# Mutating a nanobody against an Impact N-terminal domain-containing protein

The target was an Impact N-terminal domain-containing protein from unclassified candidate division Zixibacteria.

Target sequence: MTNSTDSFFTIKTVSEIEIKIKGSKFFGRAFPVKSETESDDALNLLRKKYYDATHHCFAYRIGLGNETKFRYSDAGEPSGTAGKPIYDQITGQNLTNILVVITRYFGGTKLGTGGLTHAYSESAAEAIKKAGVIQEFLTEQLLLIVDFHDYNIMERLIYKFQGKILARGVAEQNPTLAVELRKSLVSEFKNNAMESTSGRIKIESVV

Starting nanobody, numbered sequentially along the chain: QVQLQESGGGLVQAGGSLRLSCAASGNIFSNGFMGWYRQAPGKEREFVAAITSGGTALYADSVKGRFTISRDNAKNTVYLQMNSLKPEDTAVYYCASLSNGYWGQGTQVTVSS

This is the structural model for those sequences.
Amino acid sequence: MTNSTDSFFTIKTVSEIEIKIKGSKFFGRAFPVKSETESDDALNLLRKKYYDATHHCFAYRIGLGNETKFRYSDAGEPSGTAGKPIYDQITGQNLTNILVVITRYFGGTKLGTGGLTHAYSESAAEAIKKAGVIQEFLTEQLLLIVDFHDYNIMERLIYKFQGKILARGVAEQNPTLAVELRKSLVSEFKNNAMESTSGRIKIESVV
Amino acid sequence: QVQLQESGGGLVQAGGSLRLSCAASGNIFSNGFMGWYRQAPGKEREFVAAITSGGTALYADSVKGRFTISRDNAKNTVYLQMNSLKPEDTAVYYCASLSNGYWGQGTQVTVSS
Repeated sequence: MTNSTDSFFTIKTVSEIEIKIKGSKFFGRAFPVKSETESDDALNLLRKKYYDATHHCFAYRIGLGNETKFRYSDAGEPSGTAGKPIYDQITGQNLTNILVVITRYFGGTKLGTGGLTHAYSESAAEAIKKAGVIQEFLTEQLLLIVDFHDYNIMERLIYKFQGKILARGVAEQNPTLAVELRKSLVSEFKNNAMESTSGRIKIESVV
Repeated sequence: QVQLQESGGGLVQAGGSLRLSCAASGNIFSNGFMGWYRQAPGKEREFVAAITSGGTALYADSVKGRFTISRDNAKNTVYLQMNSLKPEDTAVYYCASLSNGYWGQGTQVTVSS
């Protein structure tokens, strides 16, 4: 069975690019973001730092399925010439958890609506390209309370399922492991963990 | 701006106590693990304690029995009560959202002999 419901595409890192079109400068920036608050914070910082820019046009898309949150803004450009072209670059590459901001300094010839649409679309595409597109997965976090003689078996099992150990500690007298695991693998991991420890493992799903 | 802000650090005599607080702004207060790490000069950052949204805590061996982590979900705040402090506990203490990878700026804890 495929695990398509727990995977998505996003960008690897923050990026910054500059494109000049008919005397105007377009500074494109792409940010990996996990919430609308992160997106708003990034936007506010850019507005403060580049207070002299003519426009800060943007689009973001966060989350998956029915939980998807998105917004785009022309930020004073003619309606439909900036926000939507940026957003279309995001959706056209099936990206989420991303904010793209295109900051414009006017400095020359007017571009018309078609020229603006192209400029914002191209600037967004270049910012995304520089940031790098990657596949990521929805994950679930688990707390494992492990009998101390089962510890090595659990570490090997976590590795086998490509899990990430977030922390190693103790709860009362038992070793514990805080782990992050691809969501689609959690059920099979739990079954293998119970089997490998003859039922001794205690697993808490972190809510 | 999404931030974790630590407070409560300072200078204390060995055997003393301090309580650290970590306030999360925005919607950063995770459904996953919130926790504390520390870094002494010249050393790697190390795990101290973490707590689930349901209140289950885990601790590094070096602090078990002396430190208690707790959280107040209504205030989006995580606490670290540090008792029986030793000079070896001297470090910058960082609050973290383990699931989201966010870190605070850190608060200095200095334990004198």

All structures and binding outcomes here were computed, not measured.

## 1. p.Ala57Met and p.Tyr59Leu

Together, these CDR2 mutations were predicted to be damaging relative to the starting nanobody, which remained the template. The binder's Ala57 had grazed target Val170 and Ala171, while its Tyr59 had formed a backbone-to-backbone hydrogen bond with Val170. The mutant could not be placed reliably, leaving the cause unclear.

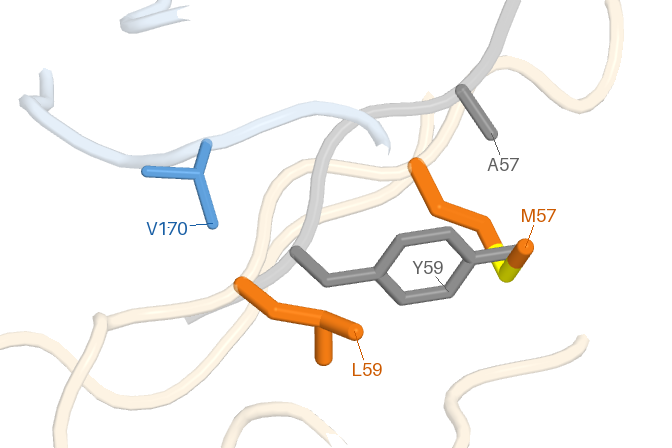
Binder mutations p.Ala57Met and p.Tyr59Leu near target Val170, with old side chains gray, new ones orange and target residues blue. Throughout, dashed lines are the polar contacts of just the one model drawn; the description keeps to bonds found in a majority of the models.

## 2. p.Leu58Ile

This CDR2 mutation was predicted to be advantageous and entered the template. Leucine had packed against target Leu143; isoleucine kept that contact and added Thr176. Branching closer to the backbone may have fitted these target strands better without sacrificing hydrophobicity.

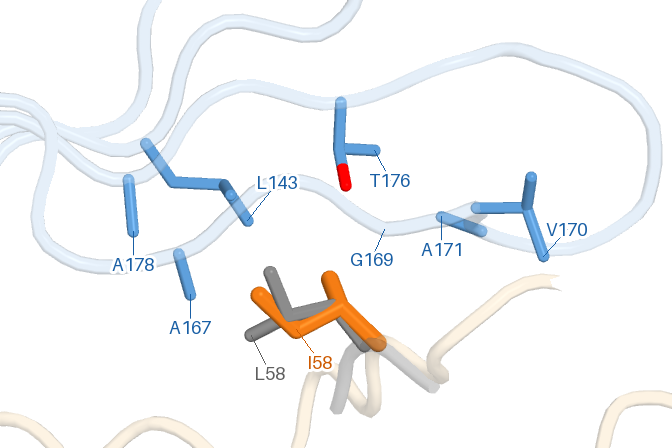
p.Leu58Ile among target residues including Leu143 and Thr176.

## 3. p.Ser53Asp

Also in CDR2, p.Ser53Asp was predicted to be advantageous and was kept. Serine had only brushed target Val207, whereas aspartate packed against it. The new carboxylate lay near target Glu204, normally an unfavorable pairing, so the extra packing may have outweighed the repulsion.

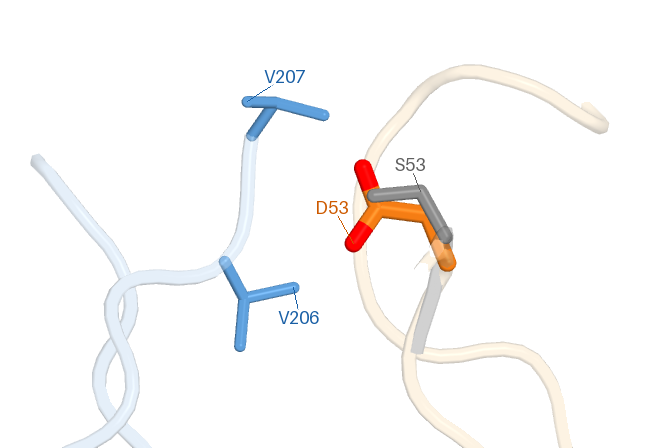
p.Ser53Asp beside target Val206 and Val207.

## 4. p.Ser30Asp and p.Tyr59Leu

This pair was predicted to be severely damaging and was discarded. The binder's Ser30, in CDR1, had made no persistent target contact, and the mutant had no dependable binding geometry. Suspicion fell on p.Tyr59Leu, shared with mutant 1, although neither mutant isolated it.

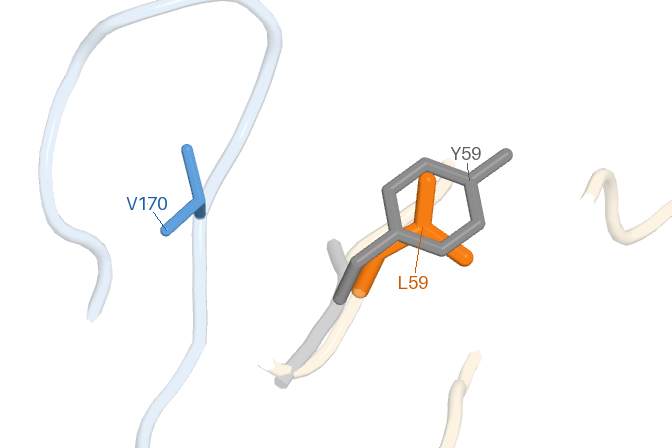
p.Tyr59Leu near target Val170.

## 5. p.Ser30Gly and p.Tyr59Trp

The prediction for this combination was damaging, and the template stood. Glycine, like serine, made no lasting contact, and tryptophan preserved the backbone bond to target Val170. The binder's Thr52 stopped packing against target Glu204, a loss that could not be assigned to either mutation.

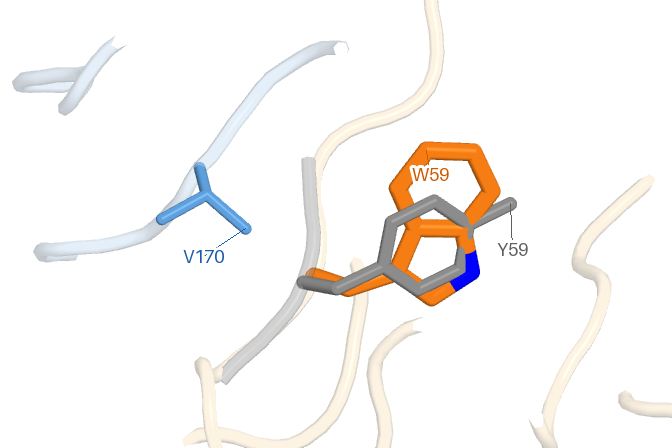
p.Tyr59Trp near target Val170.

## 6. p.Phe33Ile and p.Leu98Phe

These mutations were predicted to be highly damaging and were dropped. In CDR1, Phe33 had lain against target Gln141, Leu142, Leu143, Ala178 and Val206; in CDR3, Leu98 had rested on target Leu166. No credible complex emerged. Both replacements were hydrophobic, suggesting that shape mattered at one or both sites.

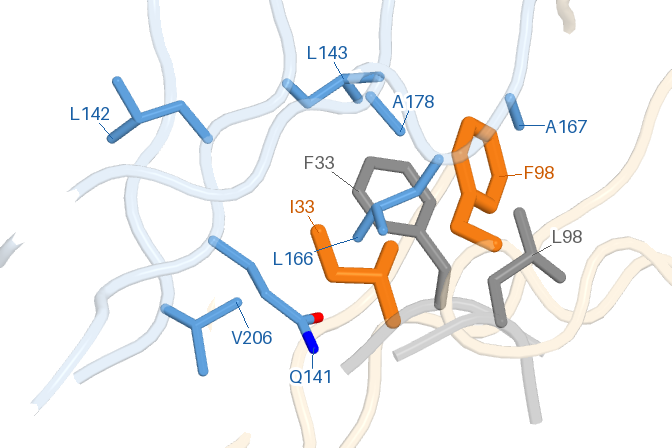
p.Phe33Ile and p.Leu98Phe with target residues including Leu143, Leu166 and Val206.

## 7. p.Phe33Ile and p.Ile58Leu

This mutant was also predicted to be severely damaging, leaving the template unchanged. Its position on the target was unresolved. It removed the broad aromatic ring at binder position 33 and undid the earlier gain at 58, plausibly weakening neighboring contacts around target Leu143.

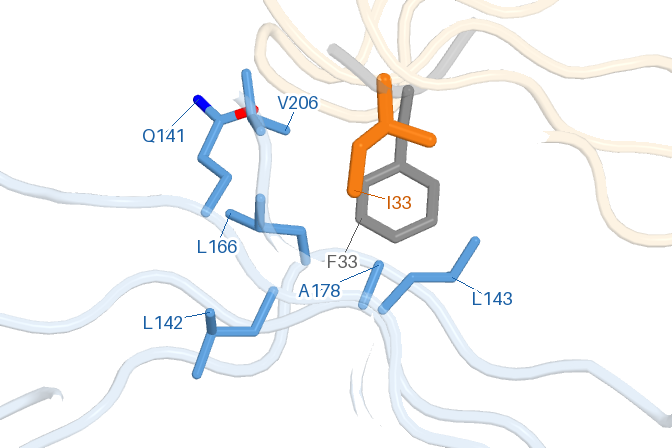
p.Phe33Ile with target residues including Gln141, Leu143 and Val206.

## 8. p.Tyr59Thr

On its own, p.Tyr59Thr was predicted to be damaging and was not kept. The bond to target Val170 survived, as it involved only backbone atoms. Contacts therefore did not explain the result; tyrosine may have helped support the binder's own structure.

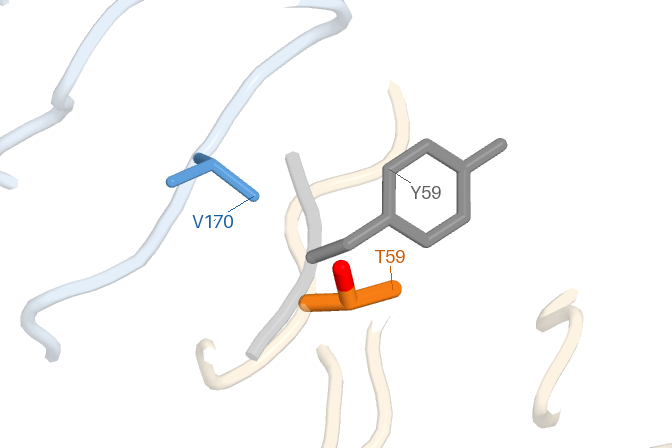
p.Tyr59Thr near target Val170.

## 9. p.Leu98Lys

Lysine here was predicted to be highly damaging, so leucine stayed. The mutant could not be positioned with confidence. A charged side chain was probably a poor substitute for leucine's hydrophobic contact with target Leu166.

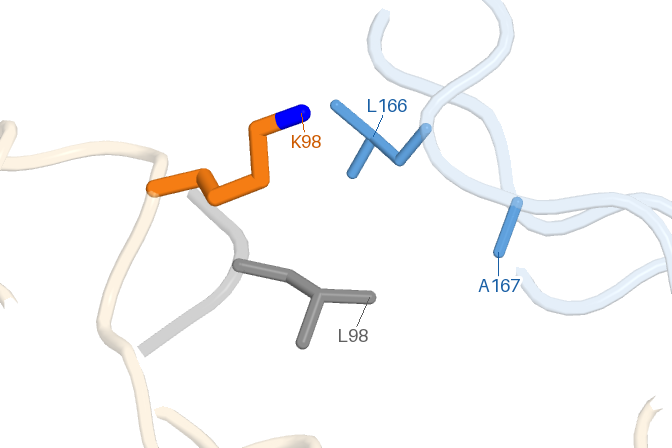
p.Leu98Lys, laid onto the template's pose, near target Leu166 and Ala167.

## 10. p.Thr56Tyr and p.Leu98Arg

Predicted to be severely damaging, this pair was set aside. In CDR2, Thr56 had both packed against target Leu143 and hydrogen-bonded to Glu204. No reliable complex was found. Arginine's charge near target Leu166 might alone have accounted for this, so tyrosine's effect remained unknown.

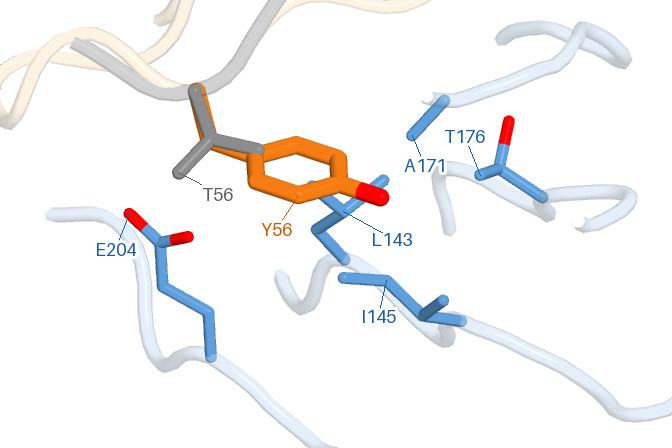
p.Thr56Tyr, laid onto the template's pose, with target residues including Leu143 and Glu204.

## 11. p.Asn31Val and p.Gly32Asp

These adjacent CDR1 mutations were predicted to be highly damaging and were abandoned. The binder's Asn31 had skimmed target Val207, and its Gly32 had bonded to that residue backbone to backbone. The mutant's placement was uncertain, but that close approach may have depended on glycine's small size and flexibility.

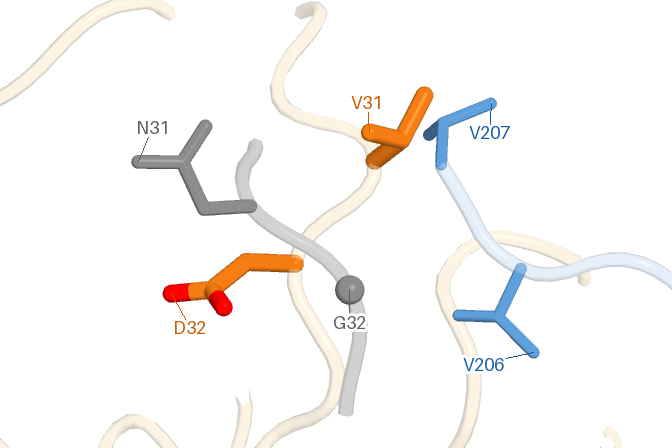
p.Asn31Val and p.Gly32Asp, laid onto the template's pose, beside target Val206 and Val207.

## 12. p.Gly54Lys and p.Ile58Met

This CDR2 pair was predicted to be advantageous and became part of the template. Glycine had scarcely reached target Glu204; lysine packed against it, bringing a complementary charge, and hydrogen-bonded to the backbone of target Ser205. Flexible methionine retained target Thr176 and traded Leu143 for Ala167, Arg168 and Ala178. The binder's Phe33 lost its packing on target Gln141. Either mutation, or both, could have supplied the gain.

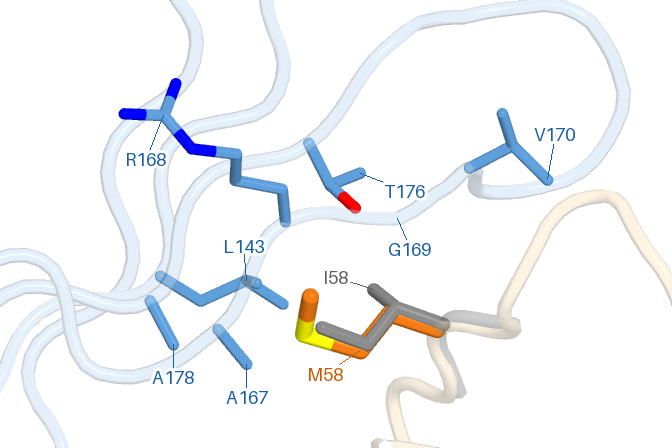
p.Ile58Met among target residues including Ala167, Arg168, Thr176 and Ala178.

## 13. p.Phe33Ile and p.Met58Leu

This combination was predicted to be tolerated, ranking about level with the template, which was retained. Isoleucine kept phenylalanine's contact with target Val206 and gained Gln141, but lost Leu143 and Ala178. Leucine packed on target Leu143 and Thr176, giving up methionine's wider reach. This mutant differed from mutant 7 only by binder Lys54, hinting that the lysine helped stabilize the modelled complex.

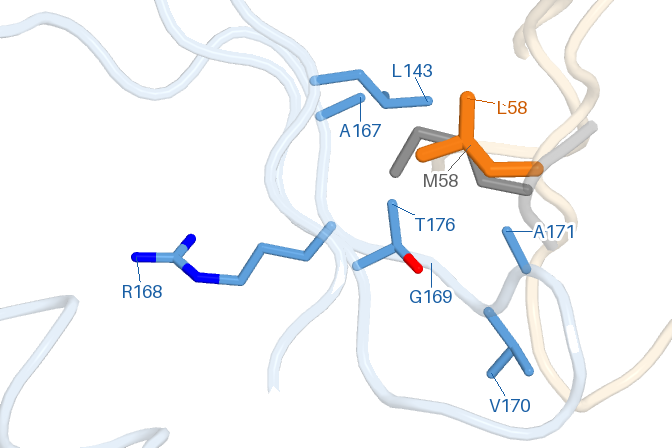
p.Met58Leu among target residues including Leu143, Ala167 and Thr176.

## 14. p.Ser30Phe and p.Ser99Gly

Both mutations were carried forward, as the pair was predicted to be advantageous. The binder's new Phe30 only grazed target Val207. In CDR3, Ser99 had packed against and hydrogen-bonded to target Gln141, which glycine merely brushed. Gln141 instead bonded to the backbones of binder Phe33 and Leu98 and packed against Phe33 again. Removing serine may have freed it to do so, though neither mutation was tested alone.

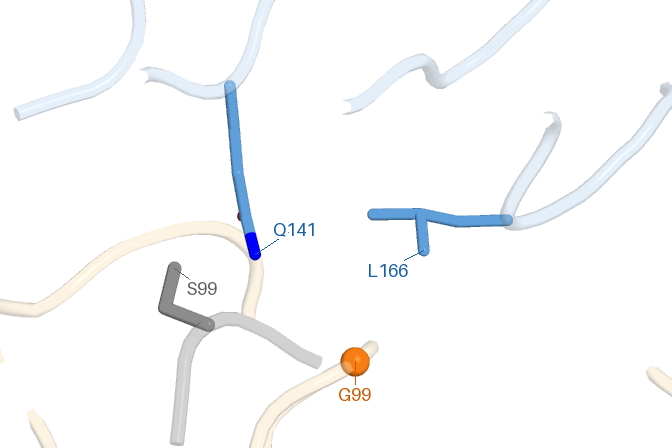
p.Ser99Gly near target Gln141 and Leu166, with the old binder laid onto the new pose.

## 15. p.Phe33Trp and p.Asn100Tyr

This mutant was predicted to be severely damaging and was rejected. Tryptophan kept most of phenylalanine's packing but lost target Leu142, and its bond to Gln141 no longer came from the binder's backbone. In CDR3, Asn100 had lightly touched target Gln141 and Glu180, whereas tyrosine packed on Lys34. Binder Thr52 and Leu98 lost their packing on target Leu143 and Leu166, respectively, suggesting that the added bulk shifted the interface.

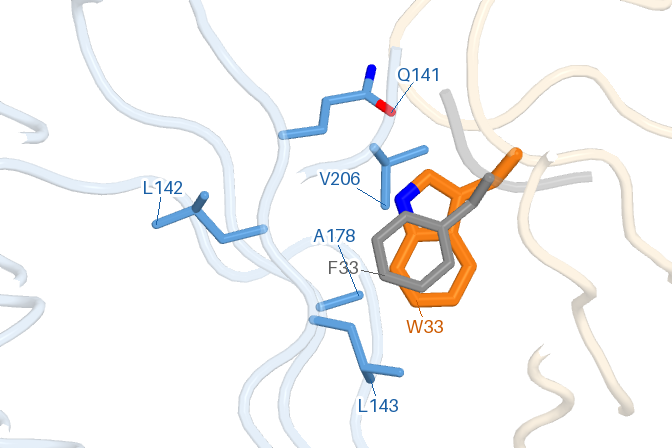
p.Phe33Trp with target residues including Gln141, Leu142 and Leu143.

## 16. p.Phe30Asp and p.Phe33Tyr

The template again stayed, as this pair was predicted to be highly damaging. No trustworthy complex was obtained. Tyrosine might have pushed a hydroxyl into the largely hydrophobic patch around target Leu143, but aspartate at binder position 30, also present in mutant 4, could equally have contributed.

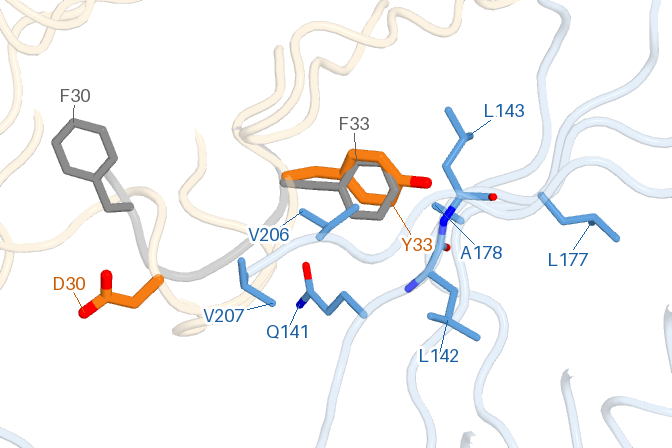
p.Phe30Asp and p.Phe33Tyr, laid onto the template's pose, with target residues including Leu143 and Val207.

## 17. p.Gly99Asp

Aspartate here was predicted to be severely damaging, and glycine was retained. Where glycine had made only glancing contacts, aspartate packed on target Leu166 and brought its negative charge near Glu180. Binder Leu98 lost its backbone bond to target Gln141, and binder Thr52 its packing on Leu143. Repulsion and crowding were both plausible causes.

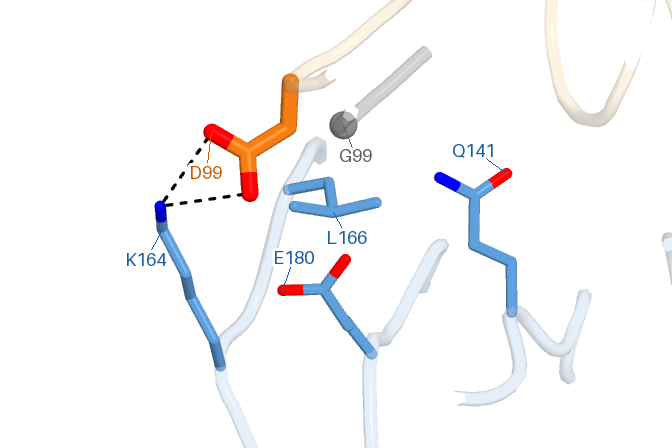
p.Gly99Asp near target Gln141, Lys164, Leu166 and Glu180.

## 18. p.Phe33Pro

This mutation was predicted to be highly damaging and was not adopted. The mutant had no convincing placement. Proline lacks both an aromatic face and a backbone NH, and it restricts the chain, so it probably disrupted the packing and the hydrogen bond to target Gln141.

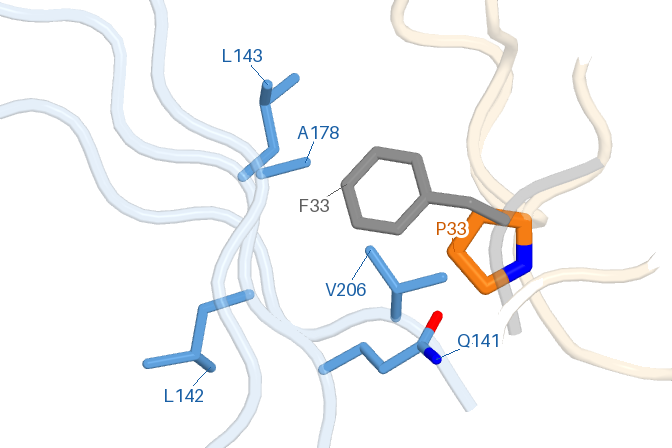
p.Phe33Pro, laid onto the template's pose, with target residues including Gln141, Leu143 and Val206.

## The best design and what the predictions favored

Mutant 14 was best overall, carrying p.Ser30Phe, p.Ser53Asp, p.Gly54Lys, p.Leu58Met and p.Ser99Gly. It was predicted to be far better than the starting nanobody, with moderate confidence in its interface.

Final sequence: QVQLQESGGGLVQAGGSLRLSCAASGNIFFNGFMGWYRQAPGKEREFVAAITDKGTAMYADSVKGRFTISRDNAKNTVYLQMNSLKPEDTAVYYCASLGNGYWGQGTQVTVSS

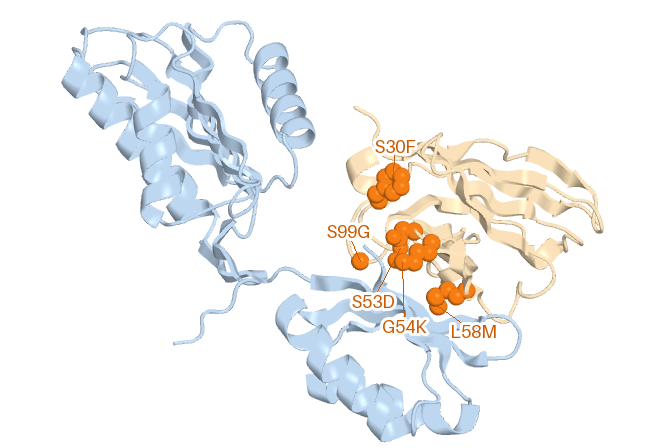
The final complex, with the target pale blue, the binder pale orange and side chains differing from the start as orange spheres.

The predictions favored hydrophobic packing across the target's strands: binder Phe33 against Leu143, Ala178 and Val206, binder Leu98 against Leu166, and a flexible aliphatic residue such as Met58 reaching Ala167 and Thr176. Around target Glu204, they favored polar partners in binder Thr52, Lys54 and Thr56, and even accepted Asp53. They also favored keeping binder Tyr59 beside target Val170, with glycine at binder position 99 leaving room near target Gln141.

The clearest things to avoid in the binder were proline at 33, threonine at 59, positive charge at 98 and negative charge at 99. Larger aromatics at 33 and aspartate at 30 or 32 were also disfavored, though only in combination with other mutations.